Biochemist: The target is the HTH-type transcriptional regulator tfdS from Lachnospiraceae: MTLQQLKYVVTVAETGTITNAAKKLYISQPSLTNAIHELEKEMNIVIFQRTNKGIVLSREGEDFLEYARQVLEQAAILEDKYKGQDGGRTQFFLLFRGDFFTFGEKEKYPCERQGNAV

The starting minibinder is: PSAAERFVSLMREVVELLPPGEREKYLRELERFKRARFKSKRERMKAVGKIIEGILMTRAENSPLSLAEMVEEKRRIKREVRRIFSQ

This is the structural model for those sequences.
Amino acid sequence: MTLQQLKYVVTVAETGTITNAAKKLYISQPSLTNAIHELEKEMNIVIFQRTNKGIVLSREGEDFLEYARQVLEQAAILEDKYKGQDGGRTQFFLLFRGDFFTFGEKEKYPCERQGNAV
Amino acid sequence: PSAAERFVSLMREVVELLPPGEREKYLRELERFKRARFKSKRERMKAVGKIIEGILMTRAENSPLSLAEMVEEKRRIKREVRRIFSQ
């Protein structure tokens, strides 16, 4: 597990599409998809699910993102403290916006279309 | 107090830390939220998230807070809002 993999997951969640995330990250869509799949295999979870309408966040994915954001926040604080504030603040605004975007979306996807309970 | 009243009270505390010129628009938004009828809990929580985002982003842009302090404030607000709107 790497900080870069966590940044990829958070960026996909924040932008809502693989296409926009890949553009923001300056990588190809296949590279982004493969990196996320590698992380999902390592962690033995499904973070994103594909639908005809695009990608959606699974219930496990919402939980994982909560922890991933906290890890990235601590890394940003570390960088801000020693490298300077500009880099850390940019990361903070990215993480901040995504953190509140899901309050309404939980009920939009009751039981995550397929449920991951049990 | 209702969950809406508790949320508005919490966010008014944060709004008071903004520059005076930024406060009135958010106070009006909070009053509209308190009076509003929502079609569902989902629509209400969507509005809650948008209000928090606006206020805290404005504070981060206009405050001398360190990054660590901004993160802690965000985490505190997130915890309190979750507590307010839990079953």

All structures and binding outcomes here are computed predictions, not experimental measurements.

What does p.Gly49Arg/p.Leu67Asn/p.Arg75Leu do to the binder?

Structural biologist: Gly49 grazes target Phe100 and Phe103, Leu67 rests against target Ile77, Asp80 and Phe92, and Arg75 forms a salt bridge with target Glu73. Predicted affinity falls sharply, and no reliable pose emerges. Polar asparagine may suit leucine's greasy site poorly.

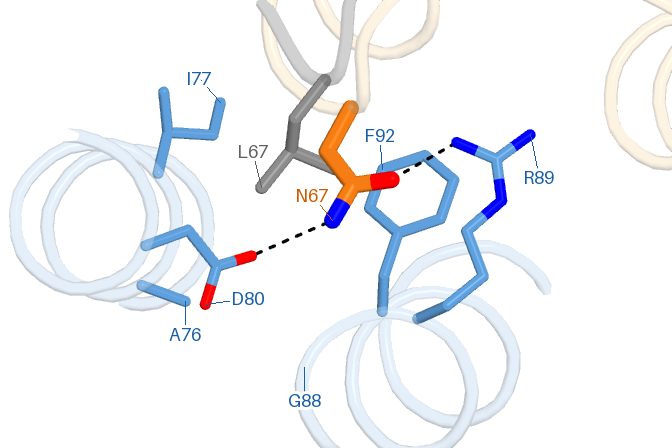
Mutation p.Leu67Asn near target Ile77, Asp80 and Phe92, with the old side chain gray, the new one orange and target residues blue. Throughout, dashed lines are the polar contacts of just the one model drawn; a bond that most other predictions lack is treated as absent in the text.

Biochemist: And p.Gly49Asn/p.Val71Gln/p.Arg75Ile?

Structural biologist: Besides Gly49 and Arg75, this replaces Val71, which touches target Glu73, Ile77 and Phe92. Predicted affinity rises, making this the best design so far. In a shifted pose, Gln71 hydrogen-bonds to target Glu73, Gln74 and the Gln70 backbone, while Ile75 leans on target Gln70. Those hydrogen bonds plausibly outweigh the lost salt bridge.

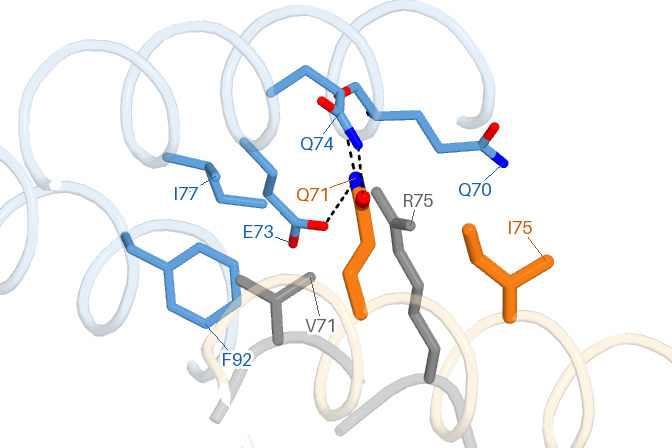
Mutations p.Val71Gln/p.Arg75Ile near target Gln70, Glu73 and Gln74.

Biochemist: From there, what about p.Ile52Gln/p.Gln71Val/p.Ile75Arg?

Structural biologist: Ile52 contacts target Phe100, and positions 71 and 75 revert. This is expected to reduce affinity greatly, leaving the pose uncertain. Lost hydrogen bonds and an amide beside the aromatic ring could both contribute.

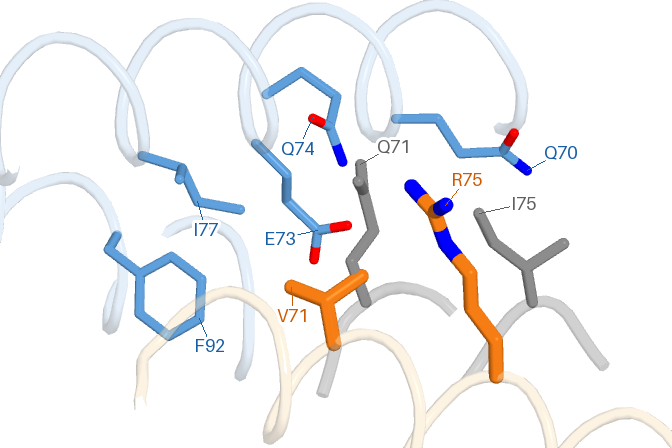
Mutations p.Gln71Val/p.Ile75Arg near target Gln70, Glu73 and Gln74.

Biochemist: How does p.Glu53Arg/p.Lys74Val/p.Ile75Thr fare?

Structural biologist: Glu53 touches target Phe100, Lys74 pairs with target Glu73 and Asp99, and Ile75 meets target Gln70. Predicted affinity falls steeply, with no dependable pose. Valine cannot replace lysine's salt bridges, a likely cost.

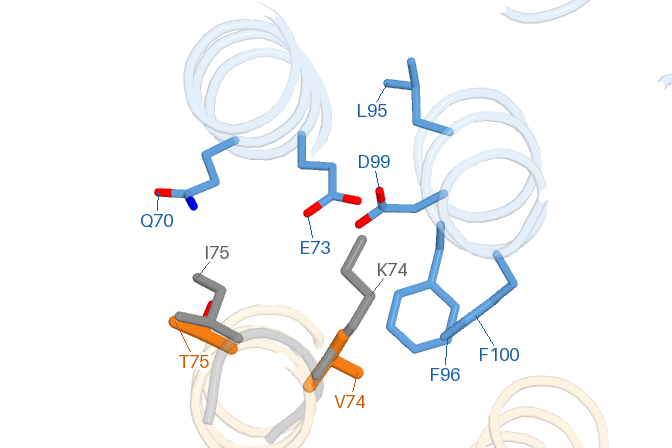
Mutations p.Lys74Val/p.Ile75Thr overlaid on the earlier pose, with target Gln70, Glu73 and Asp99.

Biochemist: And p.Arg42Lys/p.Ala68Lys/p.Lys78Val?

Structural biologist: Arg42 has no stable contact, Ala68 brushes target Ile77, and Lys78 bridges target Glu66 and Asp99. Predicted affinity falls. The binder shifts, placing Val78 against target Phe100 and Phe101 and Lys42 against target Glu107. Binder Arg79 now pairs with target Glu66, apparently too little to offset the lost bridges.

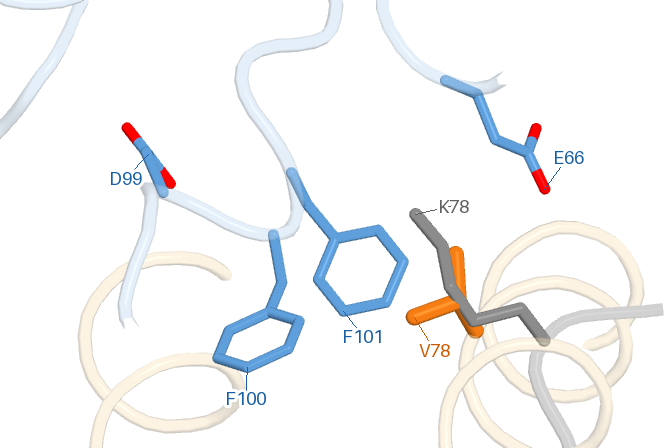
Mutation p.Lys78Val near target Glu66, Asp99, Phe100 and Phe101.

Biochemist: What about p.Pro1Ser/p.Asn49Gly/p.Gln71Val/p.Ile75Arg?

Structural biologist: Pro1 makes no lasting contact, and the rest restores the starting residues. The variant is expected to reduce affinity. Arg75 regains target Glu73, but Val71 lacks glutamine's hydrogen bonds, again suggesting they matter.

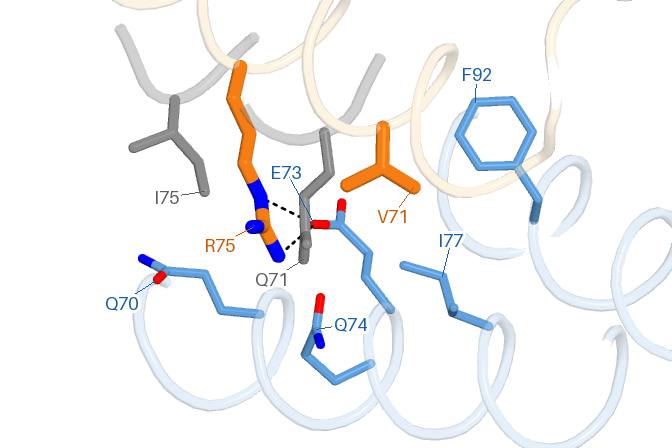
Mutations p.Gln71Val/p.Ile75Arg near target Glu73, Ile77 and Phe92.

Biochemist: And p.Arg42Met/p.Met70Phe/p.Gln71Glu/p.Arg82Gly?

Structural biologist: Met70 lies against target Phe92, Phe93 and Phe96, Gln71 bonds to target Glu73, and Arg82 pairs with target Glu66. Predicted affinity falls a long way, and placement is uncertain. Glu71 may repel target Glu73, while glycine cannot form a salt bridge.

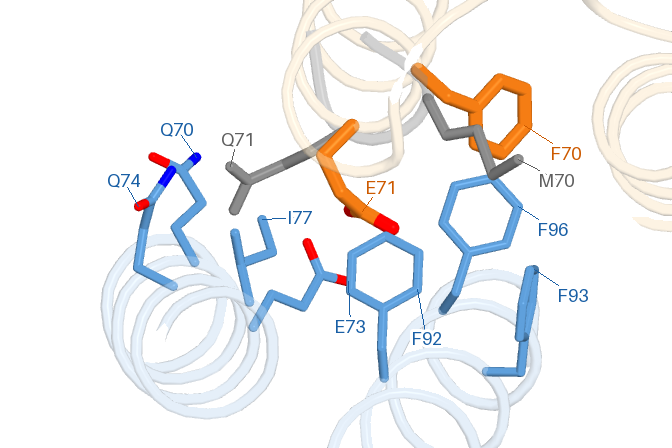
Mutations p.Met70Phe/p.Gln71Glu overlaid on the earlier pose, with target Glu73, Phe92 and Phe96.

Biochemist: What happens with p.Ile52Val/p.Leu56Met/p.Gln71Asn?

Structural biologist: Ile52 and Leu56 share target Phe100, and Leu56 also touches target Phe96. There is a large fall in predicted affinity, with no trustworthy pose. The shorter valine and asparagine may not reach their partners.

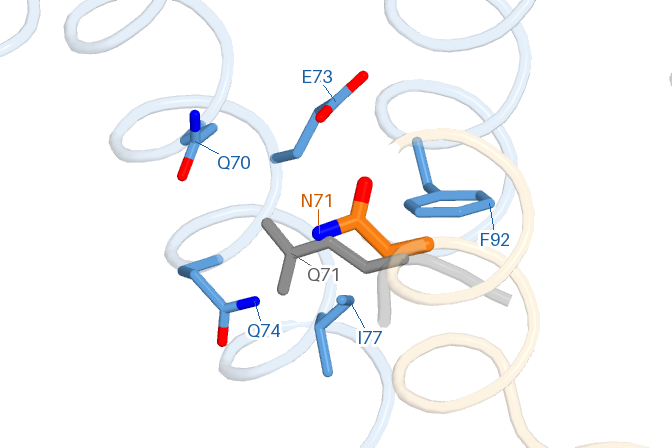
Mutation p.Gln71Asn near target Gln70, Glu73 and Gln74.

Biochemist: And p.Leu56Ile/p.Lys74Arg/p.Arg82Lys?

Structural biologist: Leu56 and Lys74 lie along target Phe96 and Phe100, and Arg82 meets target Glu66. Predicted affinity falls sharply, and the pose is unresolved. Charges are preserved, so shape and reach probably matter.

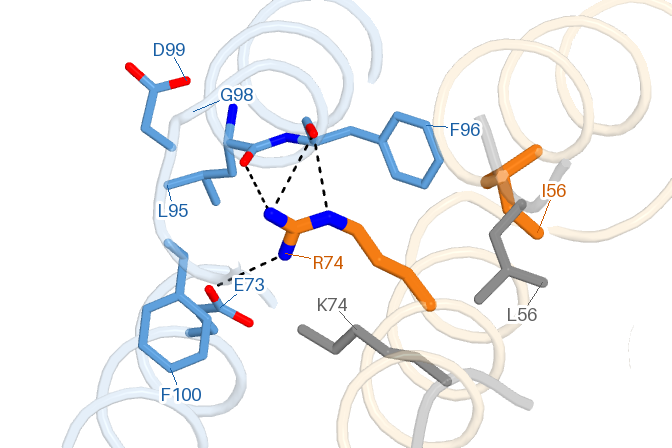
Mutations p.Leu56Ile/p.Lys74Arg near target Glu73, Phe96, Asp99 and Phe100.

Biochemist: How about p.Lys46Arg/p.Leu67Ala/p.Ala68Leu/p.Met70Pro?

Structural biologist: Lys46 touches target Glu105, Ala68 skims target Ile77, and Leu67 and Met70 cover target Phe92 and Phe93. The set is expected to reduce affinity severely, without a clear pose. Alanine likely sacrifices packing, and proline may break the helix.

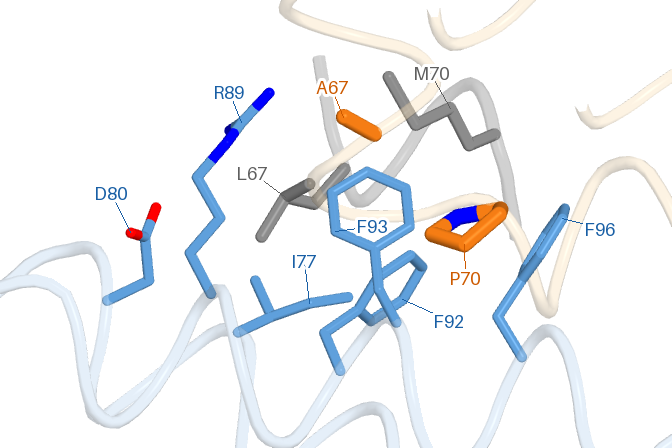
Mutations p.Leu67Ala/p.Met70Pro overlaid on the earlier pose, with target Ile77, Phe92 and Phe93.

Biochemist: And p.Glu53Asp/p.Gln71Glu/p.Ile75Thr?

Structural biologist: The old residues contact target Phe100, Glu73 and Gln70, respectively. Predicted affinity falls heavily, and no pose is convincing. Repulsion at binder position 71 is again a suspect, though the smaller side chains could also lose packing.

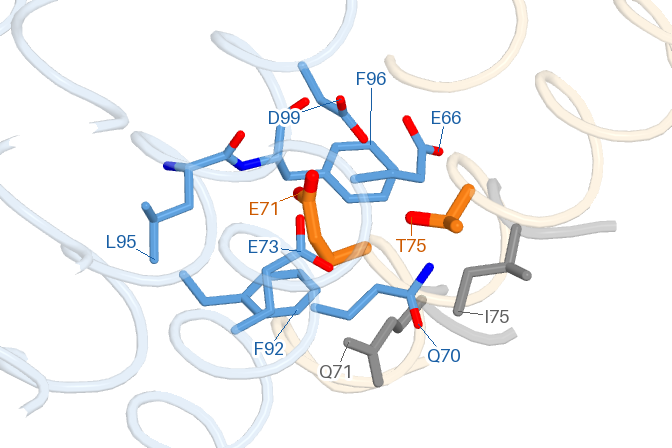
Mutations p.Gln71Glu/p.Ile75Thr overlaid on the earlier pose, with target Gln70 and Glu73.

Biochemist: What about p.Gly21Glu/p.Lys34Glu/p.Glu53Leu?

Structural biologist: Only Glu53 steadily touches the target, at Phe100. This variant is expected to enhance affinity and becomes the best design so far. Leu53 nestles against target Phe96, Arg97 and Phe100, while binder Met57 and Ala60 regain target Phe93. Leucine probably suits this aromatic patch better than a carboxylate does, though the new glutamates could help indirectly.

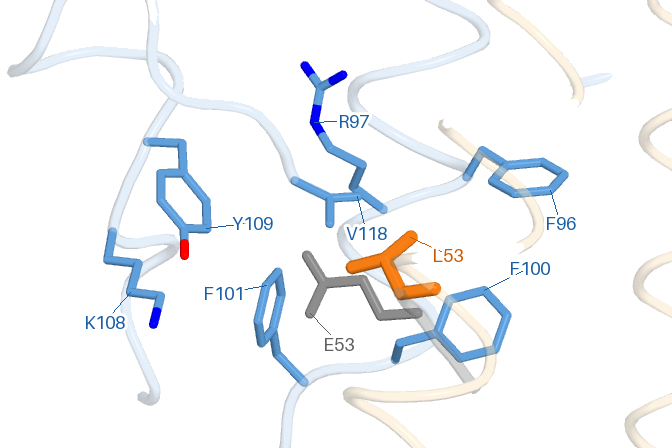
Mutation p.Glu53Leu near target Phe96, Arg97 and Phe100.

Biochemist: On that design, what does p.Leu56Phe/p.Met57Asp/p.Ile75Glu do?

Structural biologist: Leu56 touches target Phe96, Met57 spans target Phe93, Phe96 and Arg97, and Ile75 meets target Gln70. Predicted affinity falls steeply, with no reliable placement. Burying aspartate among aromatic rings is probably costly.

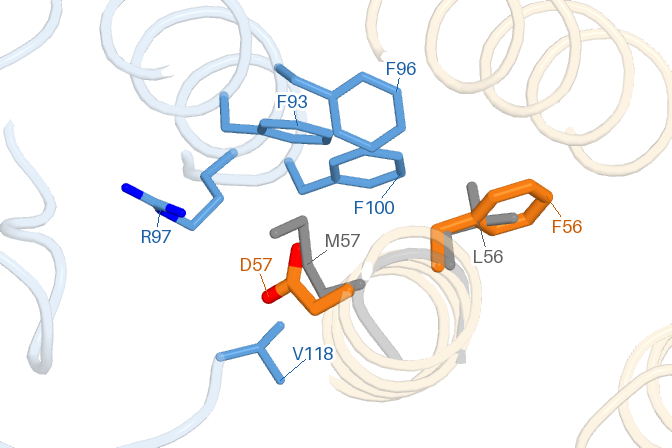
Mutations p.Leu56Phe/p.Met57Asp overlaid on the earlier pose, with target Phe93, Phe96 and Arg97.

Biochemist: And p.Leu56Trp/p.Gln71Glu/p.Lys74Ala/p.Lys78Arg?

Structural biologist: Leu56 sits on target Phe96, Gln71 bonds to target Glu73, and both lysines pair with target Asp99. These mutations are expected to reduce affinity greatly, and the pose is unclear. Tryptophan may crowd the interface, while Glu71 and Ala74 likely spoil the charge match.

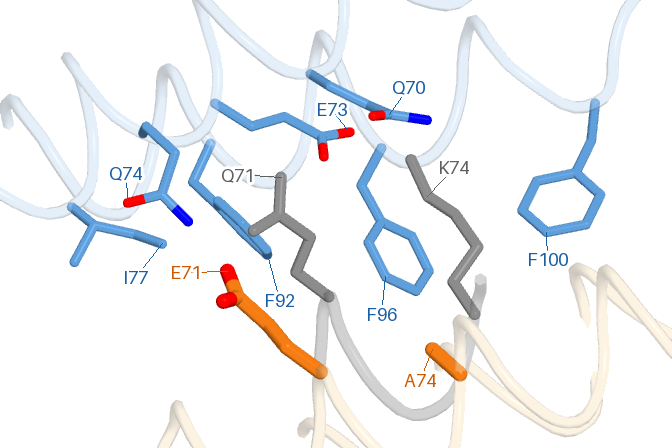
Mutations p.Gln71Glu/p.Lys74Ala overlaid on the earlier pose, with target Glu73, Phe96 and Phe100.

Biochemist: How does p.Ala60Tyr/p.Gln71Thr/p.Ile75Arg fare?

Structural biologist: Ala60 touches target Phe93, and Gln71 and Ile75 both engage target Gln70. Predicted affinity falls sharply. Tyr60 reaches target Phe96 and Arg75 bridges to target Glu73, but Thr71 keeps only target Phe92. The missing hydrogen bonds may explain part of the loss.

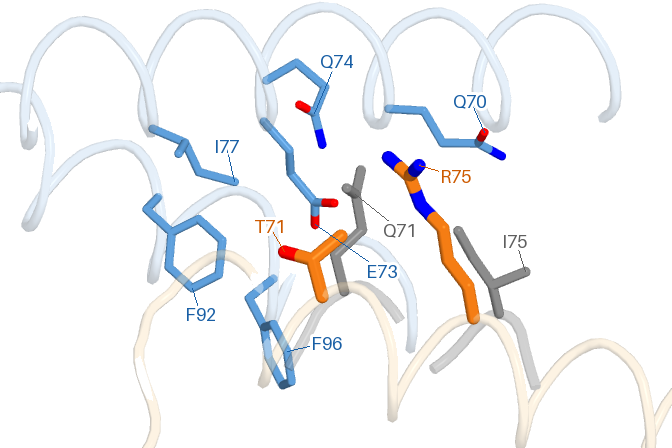
Mutations p.Gln71Thr/p.Ile75Arg near target Gln70, Glu73 and Phe92.

Biochemist: And p.Lys50Arg/p.Ile52Ala/p.Leu53Asn/p.Gln71Val?

Structural biologist: Lys50 has no regular partner, Ile52 and Leu53 cover target Phe100, and Gln71 supplies hydrogen bonds. The fall in predicted affinity is large, with no settled pose. Nonpolar packing and polar contacts probably suffer together.

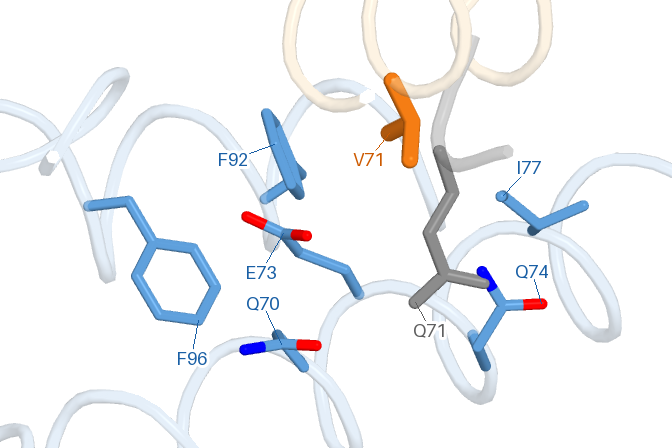
Mutation p.Gln71Val near target Gln70, Glu73 and Gln74.

Biochemist: What about p.Lys50Arg/p.Ile52Met/p.Glu61Asp/p.Pro64Ser?

Structural biologist: Only Ile52 has a steady contact, with target Phe100. Predicted affinity rises, and these mutations are kept. Met52 retains that contact, binder Leu56 gains it, and binder Met70 trades target Phe96 for Phe93. Flexible methionine may let its neighbours settle, but the contacts do not single out a cause.

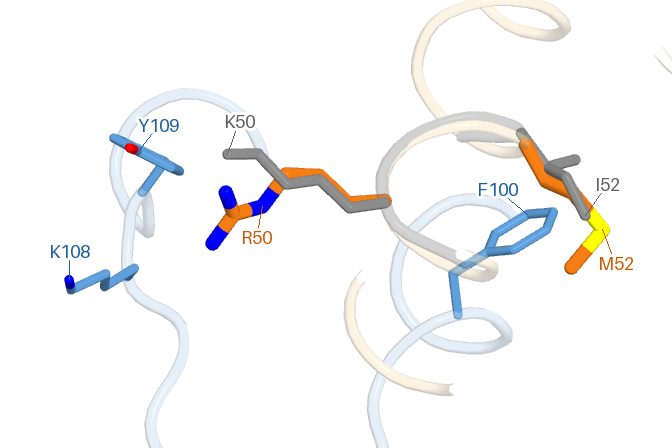
Mutations p.Lys50Arg/p.Ile52Met with target Phe100, Lys108 and Tyr109.

Biochemist: Which design is best overall?

Structural biologist: That last variant, with predicted affinity far above the start and a confidently modelled interface: PSAAERFVSLMREVVELLPPEEREKYLRELERFERARFKSKRERMKAVNRIMLGILMTRADNSSLSLAEMQEEKIRIKREVRRIFSQ

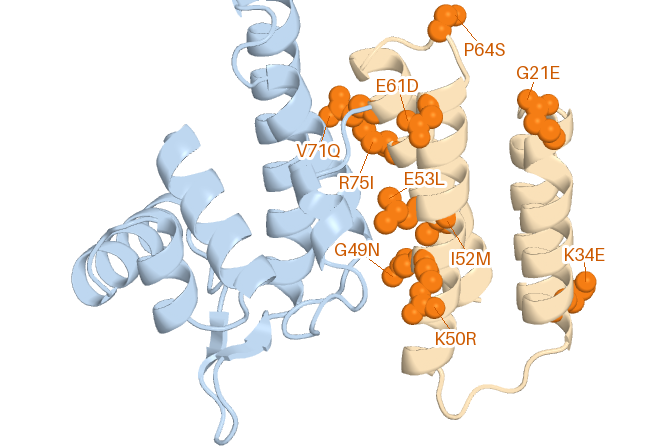
The final complex, with the target pale blue, the binder pale orange and side chains that differ from the start as orange spheres.

Biochemist: So what does this target want from a binder?

Structural biologist: The predictions favor nonpolar side chains over the target's Phe92, Phe93, Phe96 and Phe100, supplied by binder Met52, Leu53, Leu56, Met57, Leu67 and Met70. They favor binder Gln71 for hydrogen bonds to target Gln70, Glu73 and Gln74, with binder Ile75 alongside. The binder's positive Lys74, Lys78 and Arg82 complement target Glu73, Asp99 and Glu66.

Because the mutations come in groups, individual roles remain inferences. Still, the predictions argue against small or polar residues on the aromatic patch, replacing binder Gln71, removing those lysines' charges, or putting proline in an interface helix. Even conservative substitutions can be costly in combination.